The starting design is a 65-residue minibinder with three helices and a C-terminal loop, modelled against DNA-3-methyladenine glycosylase I from Pseudomonadota. All structures and binding effects described here are computed and have yet to be tested by experiment.

Target sequence: MTPFDEIHARALQHHPDLDERLAAHPSPKPADQLRAVPDDRWLAQMTRCVFQAGFVWKVIEAKWEGFEAAFEGFDPSRISFWSDDDIARLVSDERIVRNGQKITATVANARMVADLSAEHGGFGAFMADWPREDQAGLLALLKSRGSRVSGMTGQYFLRFSGWDAWILSGDVGAALVREGIVDKAPTSKSAIARSAEAIAAWARESGRSHSEVSRILALSVG

Starting design: MKEKYKKLYEELRSKLKEKLSEDEFKEAMKNLKLSIKYATDEEKVKFILLILEVMEEHKNFYKPE

Predicted structure:
């Protein structure tokens, strides 16, 4: 397996400002900070990622204050009880992106957040206690229990919520092919497992987070 | 307003088709259509103008599902 210093050197060659780029990238939160994140903030971040997916994602950022108002601060204990009438009301609410399927997904995800919160003493506790090495298992659970929290959306949710997450983007995939970890962009369970194992090994070797290893891999492609 | 909406819709469709892969384009158009299904023509115009503005400001405007 290629020493991570060589991958880092390749990224630096493409991007002489690599240190500035990495410093601008948010660091993962320690477990005690993840545990302290309230349930409504988890649902808000999940909803942000669901609505950004397959779309012009900065539109969601431009309308985010409207989302907070329309979803009443993203309280999962309240939203989990929303009915078809509430969904119908939101599909006419100009303060948000009025995608009925994503609105329905948000109600389903509120139920998941509320359920996991009750089971674990907070959704933050659930997330903080999940083993860092088992991102694939966490993603599988969110895909199974949630709605539209899969694929790239699930990975973005983990990363931007502060969980120490890799993202198997096109550039990361290309880097993993270059390094002989996988023979094509990793989409199968076994290819994802090999990718996760390599990232974990490079993280241990370099003393970097999984998130930063993933980011350096992407930047090493160009 | 209907004519303004139609012109802006076709402009957005063309820009998305130019900048996205075939699969990404289909996905973006599906989500756009869902997002304007119950909107008035005035609301559609406002929304599409916002999308066009964001696309001009940000080269990496698209996130896959």
């Amino acid at each position: 397996m290629t020493p991570f210093d060589e991958i880092h050197a390749r990224a630096l060659q493409h991007h002489p400002d690599l240190d500035e780029r990495l410093a601008a990238h948010p660091s993962p939160k320690p477990a005690d900070q993840l545990r302290a994140v309230p349930d409504d903030r988890w649902l808000a971040q999940m909803t942000r990622c669901v609505f950004q997916a397959g779309f012009v994602w900065k539109v969601i950022e431009a309308k985010w204050e409207g989302f907070e108002a329309a979803f009443e601060g993203f309280d999962p204990s309240r939203i989990s009880f929303w009915s078809d009438d509430d969904i119908a009301r939101l599909v006419s609410d100009e303060r948000i992106v009025r995608n009925g399927q994503k609105i329905t997904a948000t109600v389903a995800n509120a139920r998941m957040v509320a359920d996991l919160s009750a089971e674990h003493g907070g959704f933050g506790a659930f997330m903080a206690d999940w083993p860092r090495e088992d991102q694939a298992g966490l993603l599988a659970l969110l895909k199974s229990r949630g709605s539209r929290v899969s694929g790239m959306t699930g990975q973005y949710f983990l990363r931007f919520s502060g969980w120490d997450a890799w993202i198997l983007s096109g550039d990361v995939g290309a880097a993993l092919v270059r390094e002989g970890i996988v023979d094509k962009a990793p989409t199968s369970k076994s290819a994802i497992a090999r990718s996760a194992e390599a990232i974990a090994a490079w993280a241990r070797e370099s003393g970097r987070s999984h998130s930063e290893v993933s980011r350096i891999l992407a930047l090493s492609v160009g | 307003m209907k004519e303004k909406y139609k012109k802006l819709y076709e402009e957005l469709r063309s820009k998305l088709k130019e900048k996205l892969s075939e699969d990404e384009f289909k996905e973006a158009m599906k989500n756009l259509k869902l997002s304007i299904k119950y909107a008035t023509d005035e609301e559609k115009v406002k929304f599409i103008l916002l999308i066009l503005e964001v696309m001009e400001e940000h080269k990496n405007f698209y996130k896959p599902e």

The binder gathers around the target segment from Gly54 to Val59. On helix 3, Phe47, Ile51, Val54 and Met55 cover a hydrophobic patch formed by target Phe55, Val56 and Val59. On helix 2, Asn31 hydrogen-bonds to target Asn99 and the Gly54 backbone. The binder's C-terminal loop pairs, backbone to backbone, with target Gly54, Phe55 and Trp57.

## Trial 1

With L16V and L32E, the design scores far below the starting sequence. Binder Leu16 and Leu32 only graze target Val56 and Phe55, respectively, and the variant cannot be placed reliably. Shrinking one leucine and charging the other may disturb the binder's own packing.

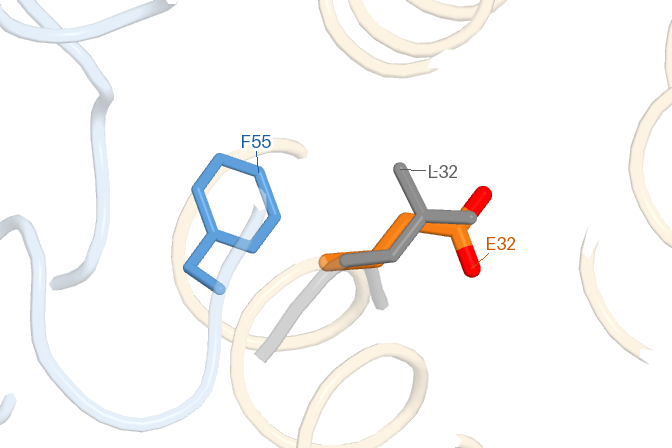
L32E overlaid on the parent's pose, with the old side chain in gray, the new one in orange and target Phe55 in blue. Throughout, dashed lines are the polar contacts of just the one model drawn; the discussion ignores those that don't recur across predictions.

## Trial 2

L34Y, V54E and K63T together reduce predicted binding. Binder Tyr34 keeps the leucine's contacts with target Asn99 and Gln101, but Glu54 loses target Val56 and brings a charge to the hydrophobic patch. Binder Thr63 retains the backbone pairing and rests against target Gln52, Ala53 and Tyr156, while giving up the Gln52 hydrogen bond and Trp57 contact. The losses at either position could contribute.

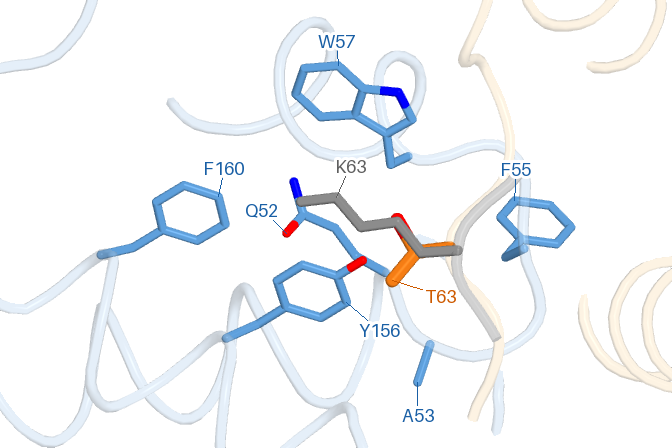
K63T with target Gln52, Ala53, Trp57 and Tyr156.

## Trial 3

The pair N31L and V54Q ranks far worse and yields no dependable binding pose. Leucine cannot reproduce the side-chain hydrogen bonds from binder Asn31 to target Gly54 and Asn99, and glutamine puts a polar group where valine meets target Val56, Lys58 and Val59. Either mismatch may be responsible.

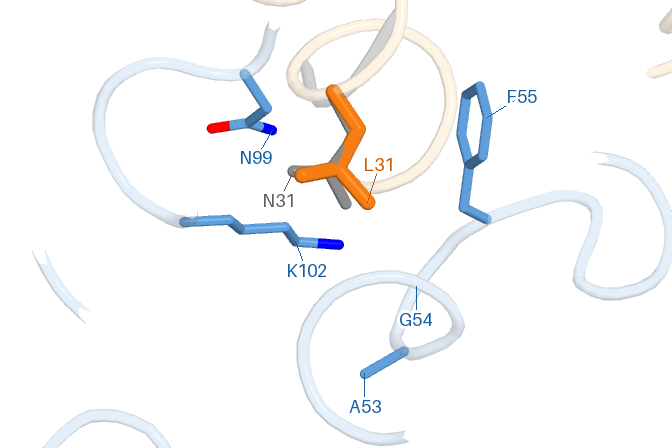
N31L overlaid on the parent's pose, near target Gly54, Phe55 and Asn99.

## Trial 4

Predicted binding falls sharply with L32P and F61A, and the variant's placement is uncertain. Proline probably distorts helix 2 at a position that only brushes target Phe55. Alanine removes the ring that lies on target Val56, which may also loosen the loop's backbone bond to target Trp57.

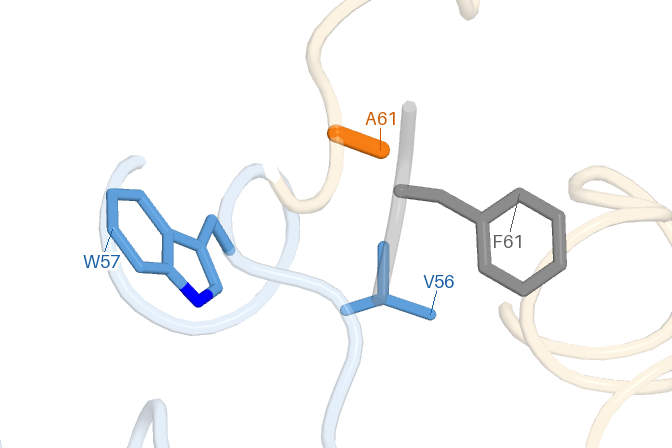
F61A beside target Val56 and Trp57.

## Trial 5

The single mutation K7I scores above the starting design, and this variant becomes the parent sequence. Neither lysine nor isoleucine at this helix 1 position makes a lasting contact with the target, so direct contacts do not explain the gain.

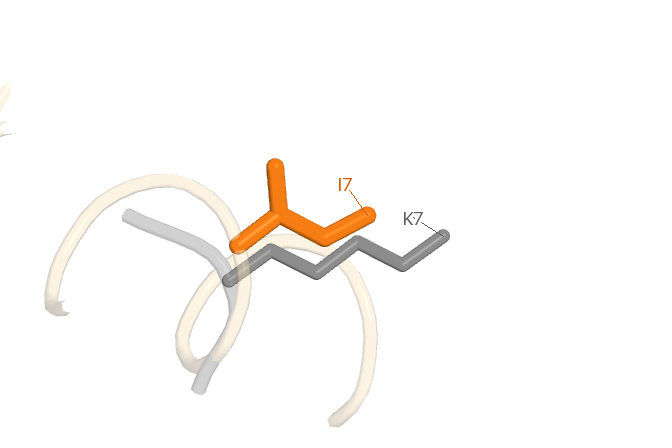
K7I, with no target residue near enough to be drawn.

## Trial 6

The modelled interaction gets much weaker with E24Q, N31Q and F61W. Binder position 24 stays off the interface. The longer Gln31 keeps the bond to target Gly54 but exchanges Asn99 for Lys102 and the Ala53 backbone. Binder Trp61 still covers target Val56 but loses a backbone bond to Lys58. Binder Glu27, Leu34 and Pro64 also lose contacts, suggesting that the larger side chains shift the fit.

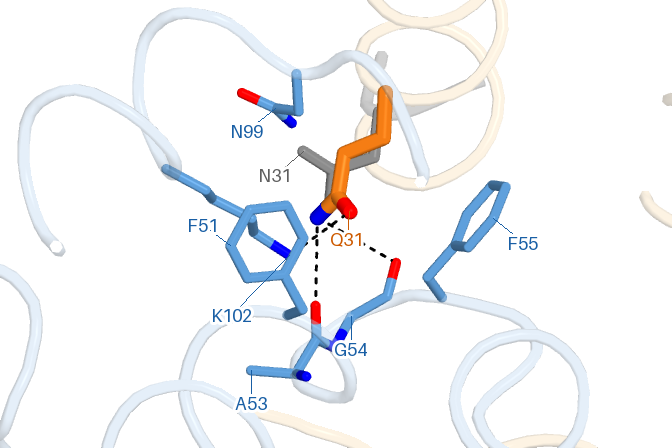
N31Q among target Ala53, Gly54, Phe55, Asn99 and Lys102.

## Trial 7

L50V alone ranks far worse than the parent sequence. Binder Leu50 lies against target Lys63, whereas the shorter valine has no stable partner. Contacts elsewhere are both gained and lost: binder Met55 meets target Val56, for example, while Pro64 leaves target Trp57 and Tyr156. Leucine's longer reach, and perhaps its greater preference for helices, appears to matter here.

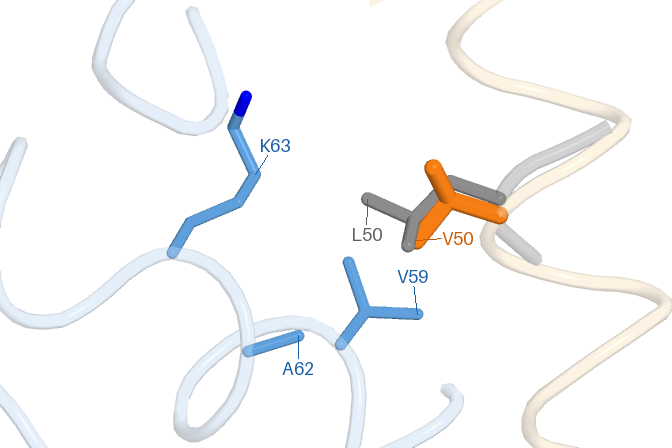
L50V facing target Val59, Ala62 and Lys63.

## Trial 8

Combining E43R with H58F greatly reduces predicted binding. Binder Glu43 forms a salt bridge with target Arg98 while sitting near the like-charged Glu94; Arg43 bridges to Glu94 instead. Binder Phe58 contacts target Lys58, as the histidine does. The Arg98 pairing may be the more valuable one, but the contacts do not clearly account for so large a drop.

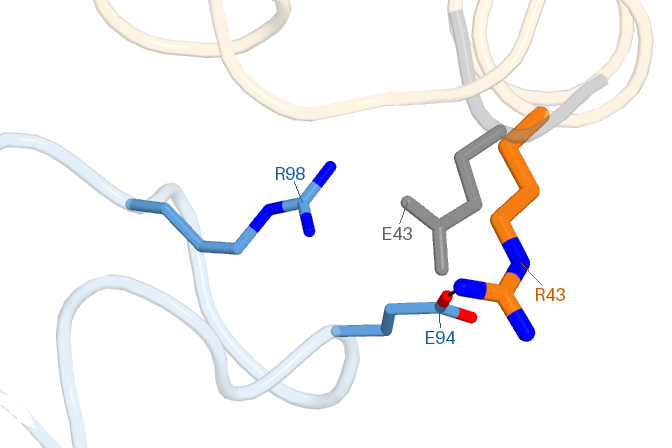
E43R with target Glu94 and Arg98.

## Trial 9

A variant carrying E43I and F61R scores far below the parent sequence, with no trustworthy pose. Isoleucine cannot form the salt bridge to target Arg98, and arginine replaces the aromatic ring on target Val56 with a positive charge near Lys58. Both changes are plausibly unfavorable.

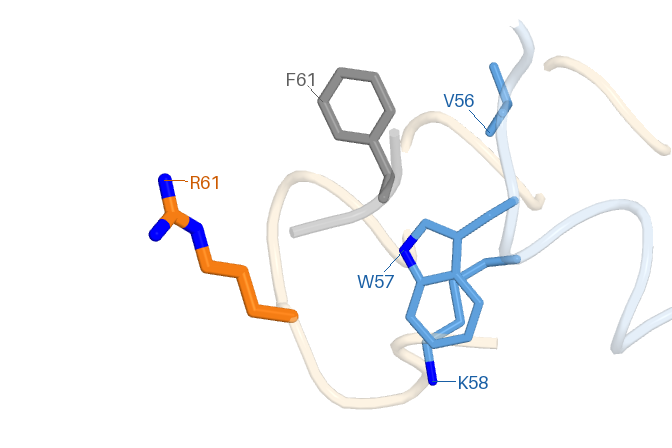
F61R overlaid on the parent's pose, beside target Val56, Trp57 and Lys58.

## Trial 10

Predicted binding is improved by L16F, L49K and V54I, and all three enter the parent sequence. Binder Phe16 rests on target Val56, which the leucine hardly reaches, and Ile54 adds Val56 to its contacts with target Lys58 and Val59. Position 49 has no persistent target contact before or after. Binder Met55 also settles onto Val56, and binder Lys63 bonds to target Gln52, although Phe61 and Pro64 lose some contacts. Fuller burial of Val56 is a likely explanation, but no single mutation can be credited.

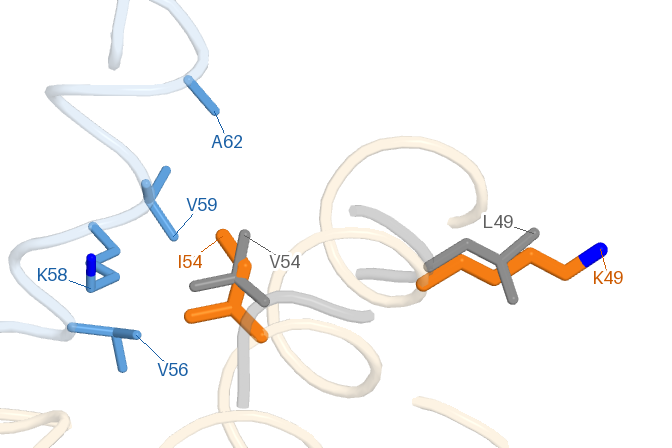
V54I and L49K, with target Val56, Lys58, Val59 and Ala62.

## Trial 11

With E24Q and E65S the modelled interaction gets stronger, and both mutations are carried forward. Binder position 24 again has no stable target partner. At the C terminus, Ser65 gives up the glutamate's contact with target Ala53, keeps the backbone bond to Met152 and adds hydrogen bonds to Thr153. Binder Leu50 also gains target Ala62. A small terminal residue may let the backbone seat more closely, although its effect is not separated from that of E24Q.

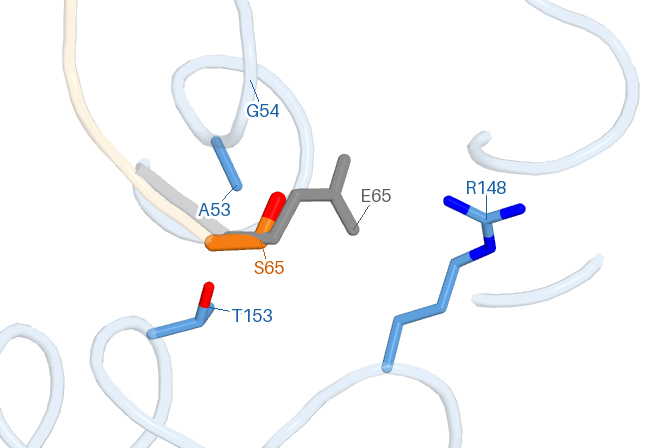
E65S near target Ala53, Gly54, Arg148 and Thr153.

## Trial 12

M55K ranks worse than the parent sequence. Binder Met55 touches target Val56, whereas lysine makes no lasting contact, and binder Leu50 loses target Ala62. As the only mutation, it suggests that this edge of the patch prefers a nonpolar side chain to a charged one.

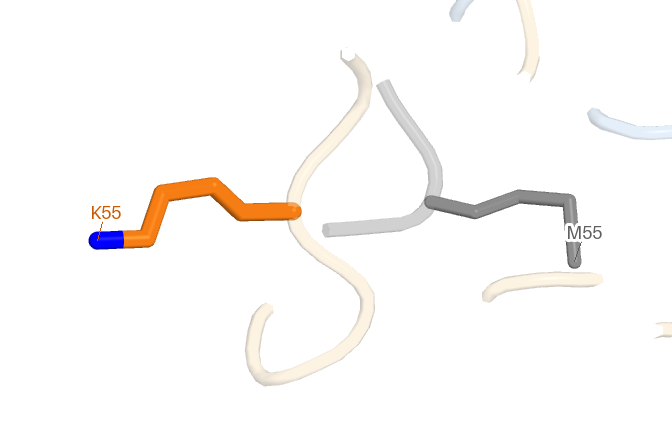
M55K, with the parent binder overlaid on the new pose and no target residue near enough to be drawn.

## Trial 13

Together, E27I, K30N and A39W score far below the parent sequence. The local changes look harmless: binder Ile27 stays on target Gly54, Asn30 removes a positive charge near target Arg148, and Trp39 makes fuller contact with target Arg98. However, binder Leu34, Leu50 and Met55 lose target Gln101, Ala62 and Val56, respectively, so the cost may lie in a wider shift of the interface.

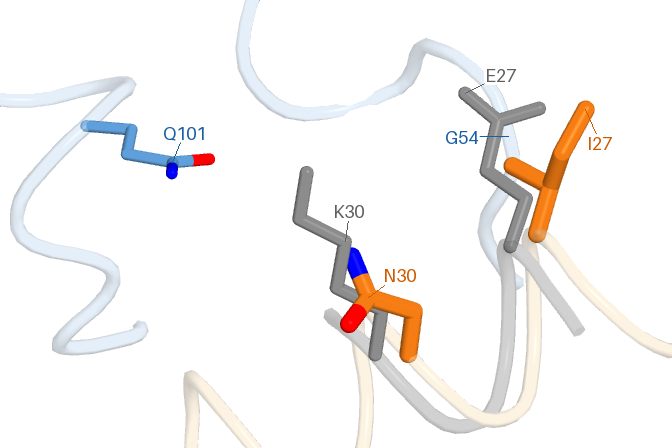
E27I and K30N, with target Gly54 and Gln101.

## Trial 14

S35E, K63R and S65D leave predicted binding much reduced. Binder Arg63 preserves the lysine's contacts, and Glu35 leans on target Val97, which the serine only skims. Binder Asp65 touches target Ala53 and hydrogen-bonds to Thr153, but loses the backbone pairing with Met152 and Thr153. That loss may contribute, as may the separation of binder Leu50 from target Lys63 and of binder Leu34 from target Gln101.

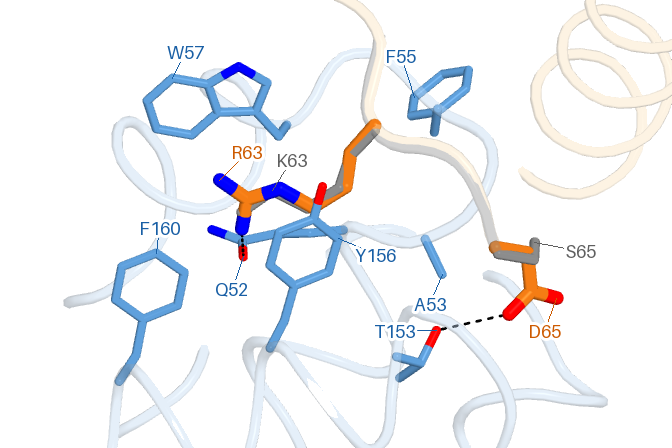
K63R and S65D among target Gln52, Ala53, Trp57, Thr153 and Tyr156.

## Trial 15

The combination of N31K, M55Y and N60Y ranks far worse, and no reliable complex emerges. In the parent sequence, Asn31 bonds to target Gly54 and Asn99, Met55 covers target Val56, and Asn60 bonds through its backbone to target Trp57. Larger side chains may crowd these sites, but their effects cannot be separated.

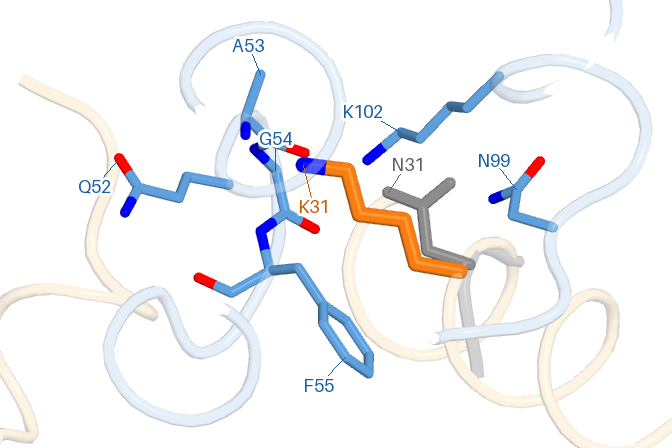
N31K overlaid on the parent's pose, near target Gly54, Phe55, Asn99 and Lys102.

## Trial 16

N31Y with N60D makes the modelled interaction much weaker. Binder Tyr31 lies against target Gly54, Phe55 and Lys102 without the asparagine's hydrogen bonds. Binder Asp60 gains a salt bridge to target Lys58 but loses the bond to Trp57, and binder Leu34 and Leu50 shed contacts. The new interactions apparently fail to compensate for those lost.

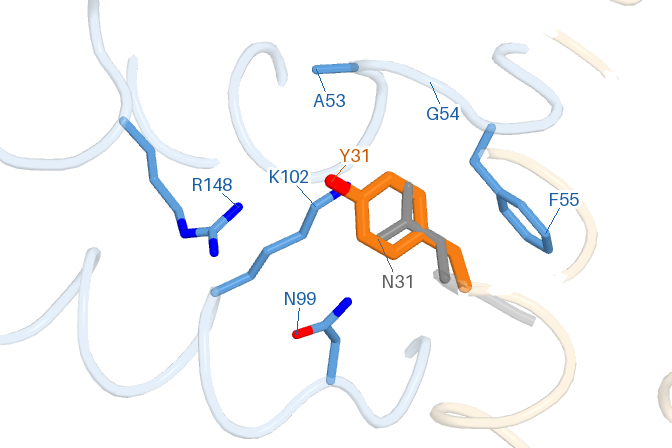
N31Y with target Gly54, Phe55, Asn99 and Lys102.

## Final design

The best design is the parent sequence established in trial 11: MKEKYKILYEELRSKFKEKLSEDQFKEAMKNLKLSIKYATDEEKVKFIKLILEIMEEHKNFYKPS

It carries K7I, L16F, E24Q, L49K, V54I and E65S, ranks far better than the starting design, and has a confidently predicted interface.

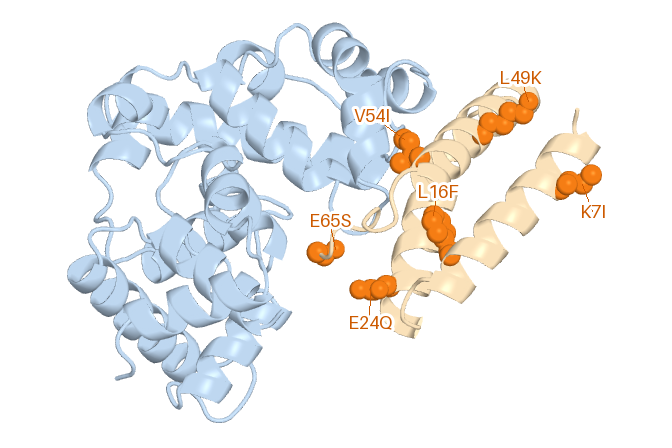
The final complex, with the target in pale blue, the binder in pale orange and side chains that differ from the start as orange spheres.

The predictions favor a hydrophobic cover over target Phe55, Val56 and Val59, supplied by binder Phe16, Phe47, Ile51, Ile54, Met55 and Phe61, with Leu50 reaching target Ala62 and Lys63. Single mutations give the clearest guidance: leucine is preferred to valine at binder position 50, methionine to lysine at 55 and, away from the interface, isoleucine to lysine at 7.

Around this patch, the models favor closely fitted polar contacts. Binder Asn31 links target Gly54 and Asn99, and Glu43 pairs with target Arg98. The backbone of binder Phe61 and Lys63 bonds to target Gly54, Phe55 and Trp57, and a small Ser65 extends this pairing to target Met152 and Thr153. Every variant that replaces binder Asn31, Leu32, Glu43, Phe61 or Lys63, or makes position 54 polar, ranks worse, although each also carries other mutations. On these predictions, such changes are best avoided, as is adding bulk or a new salt bridge at the expense of the existing hydrogen bonds and hydrophobic cover.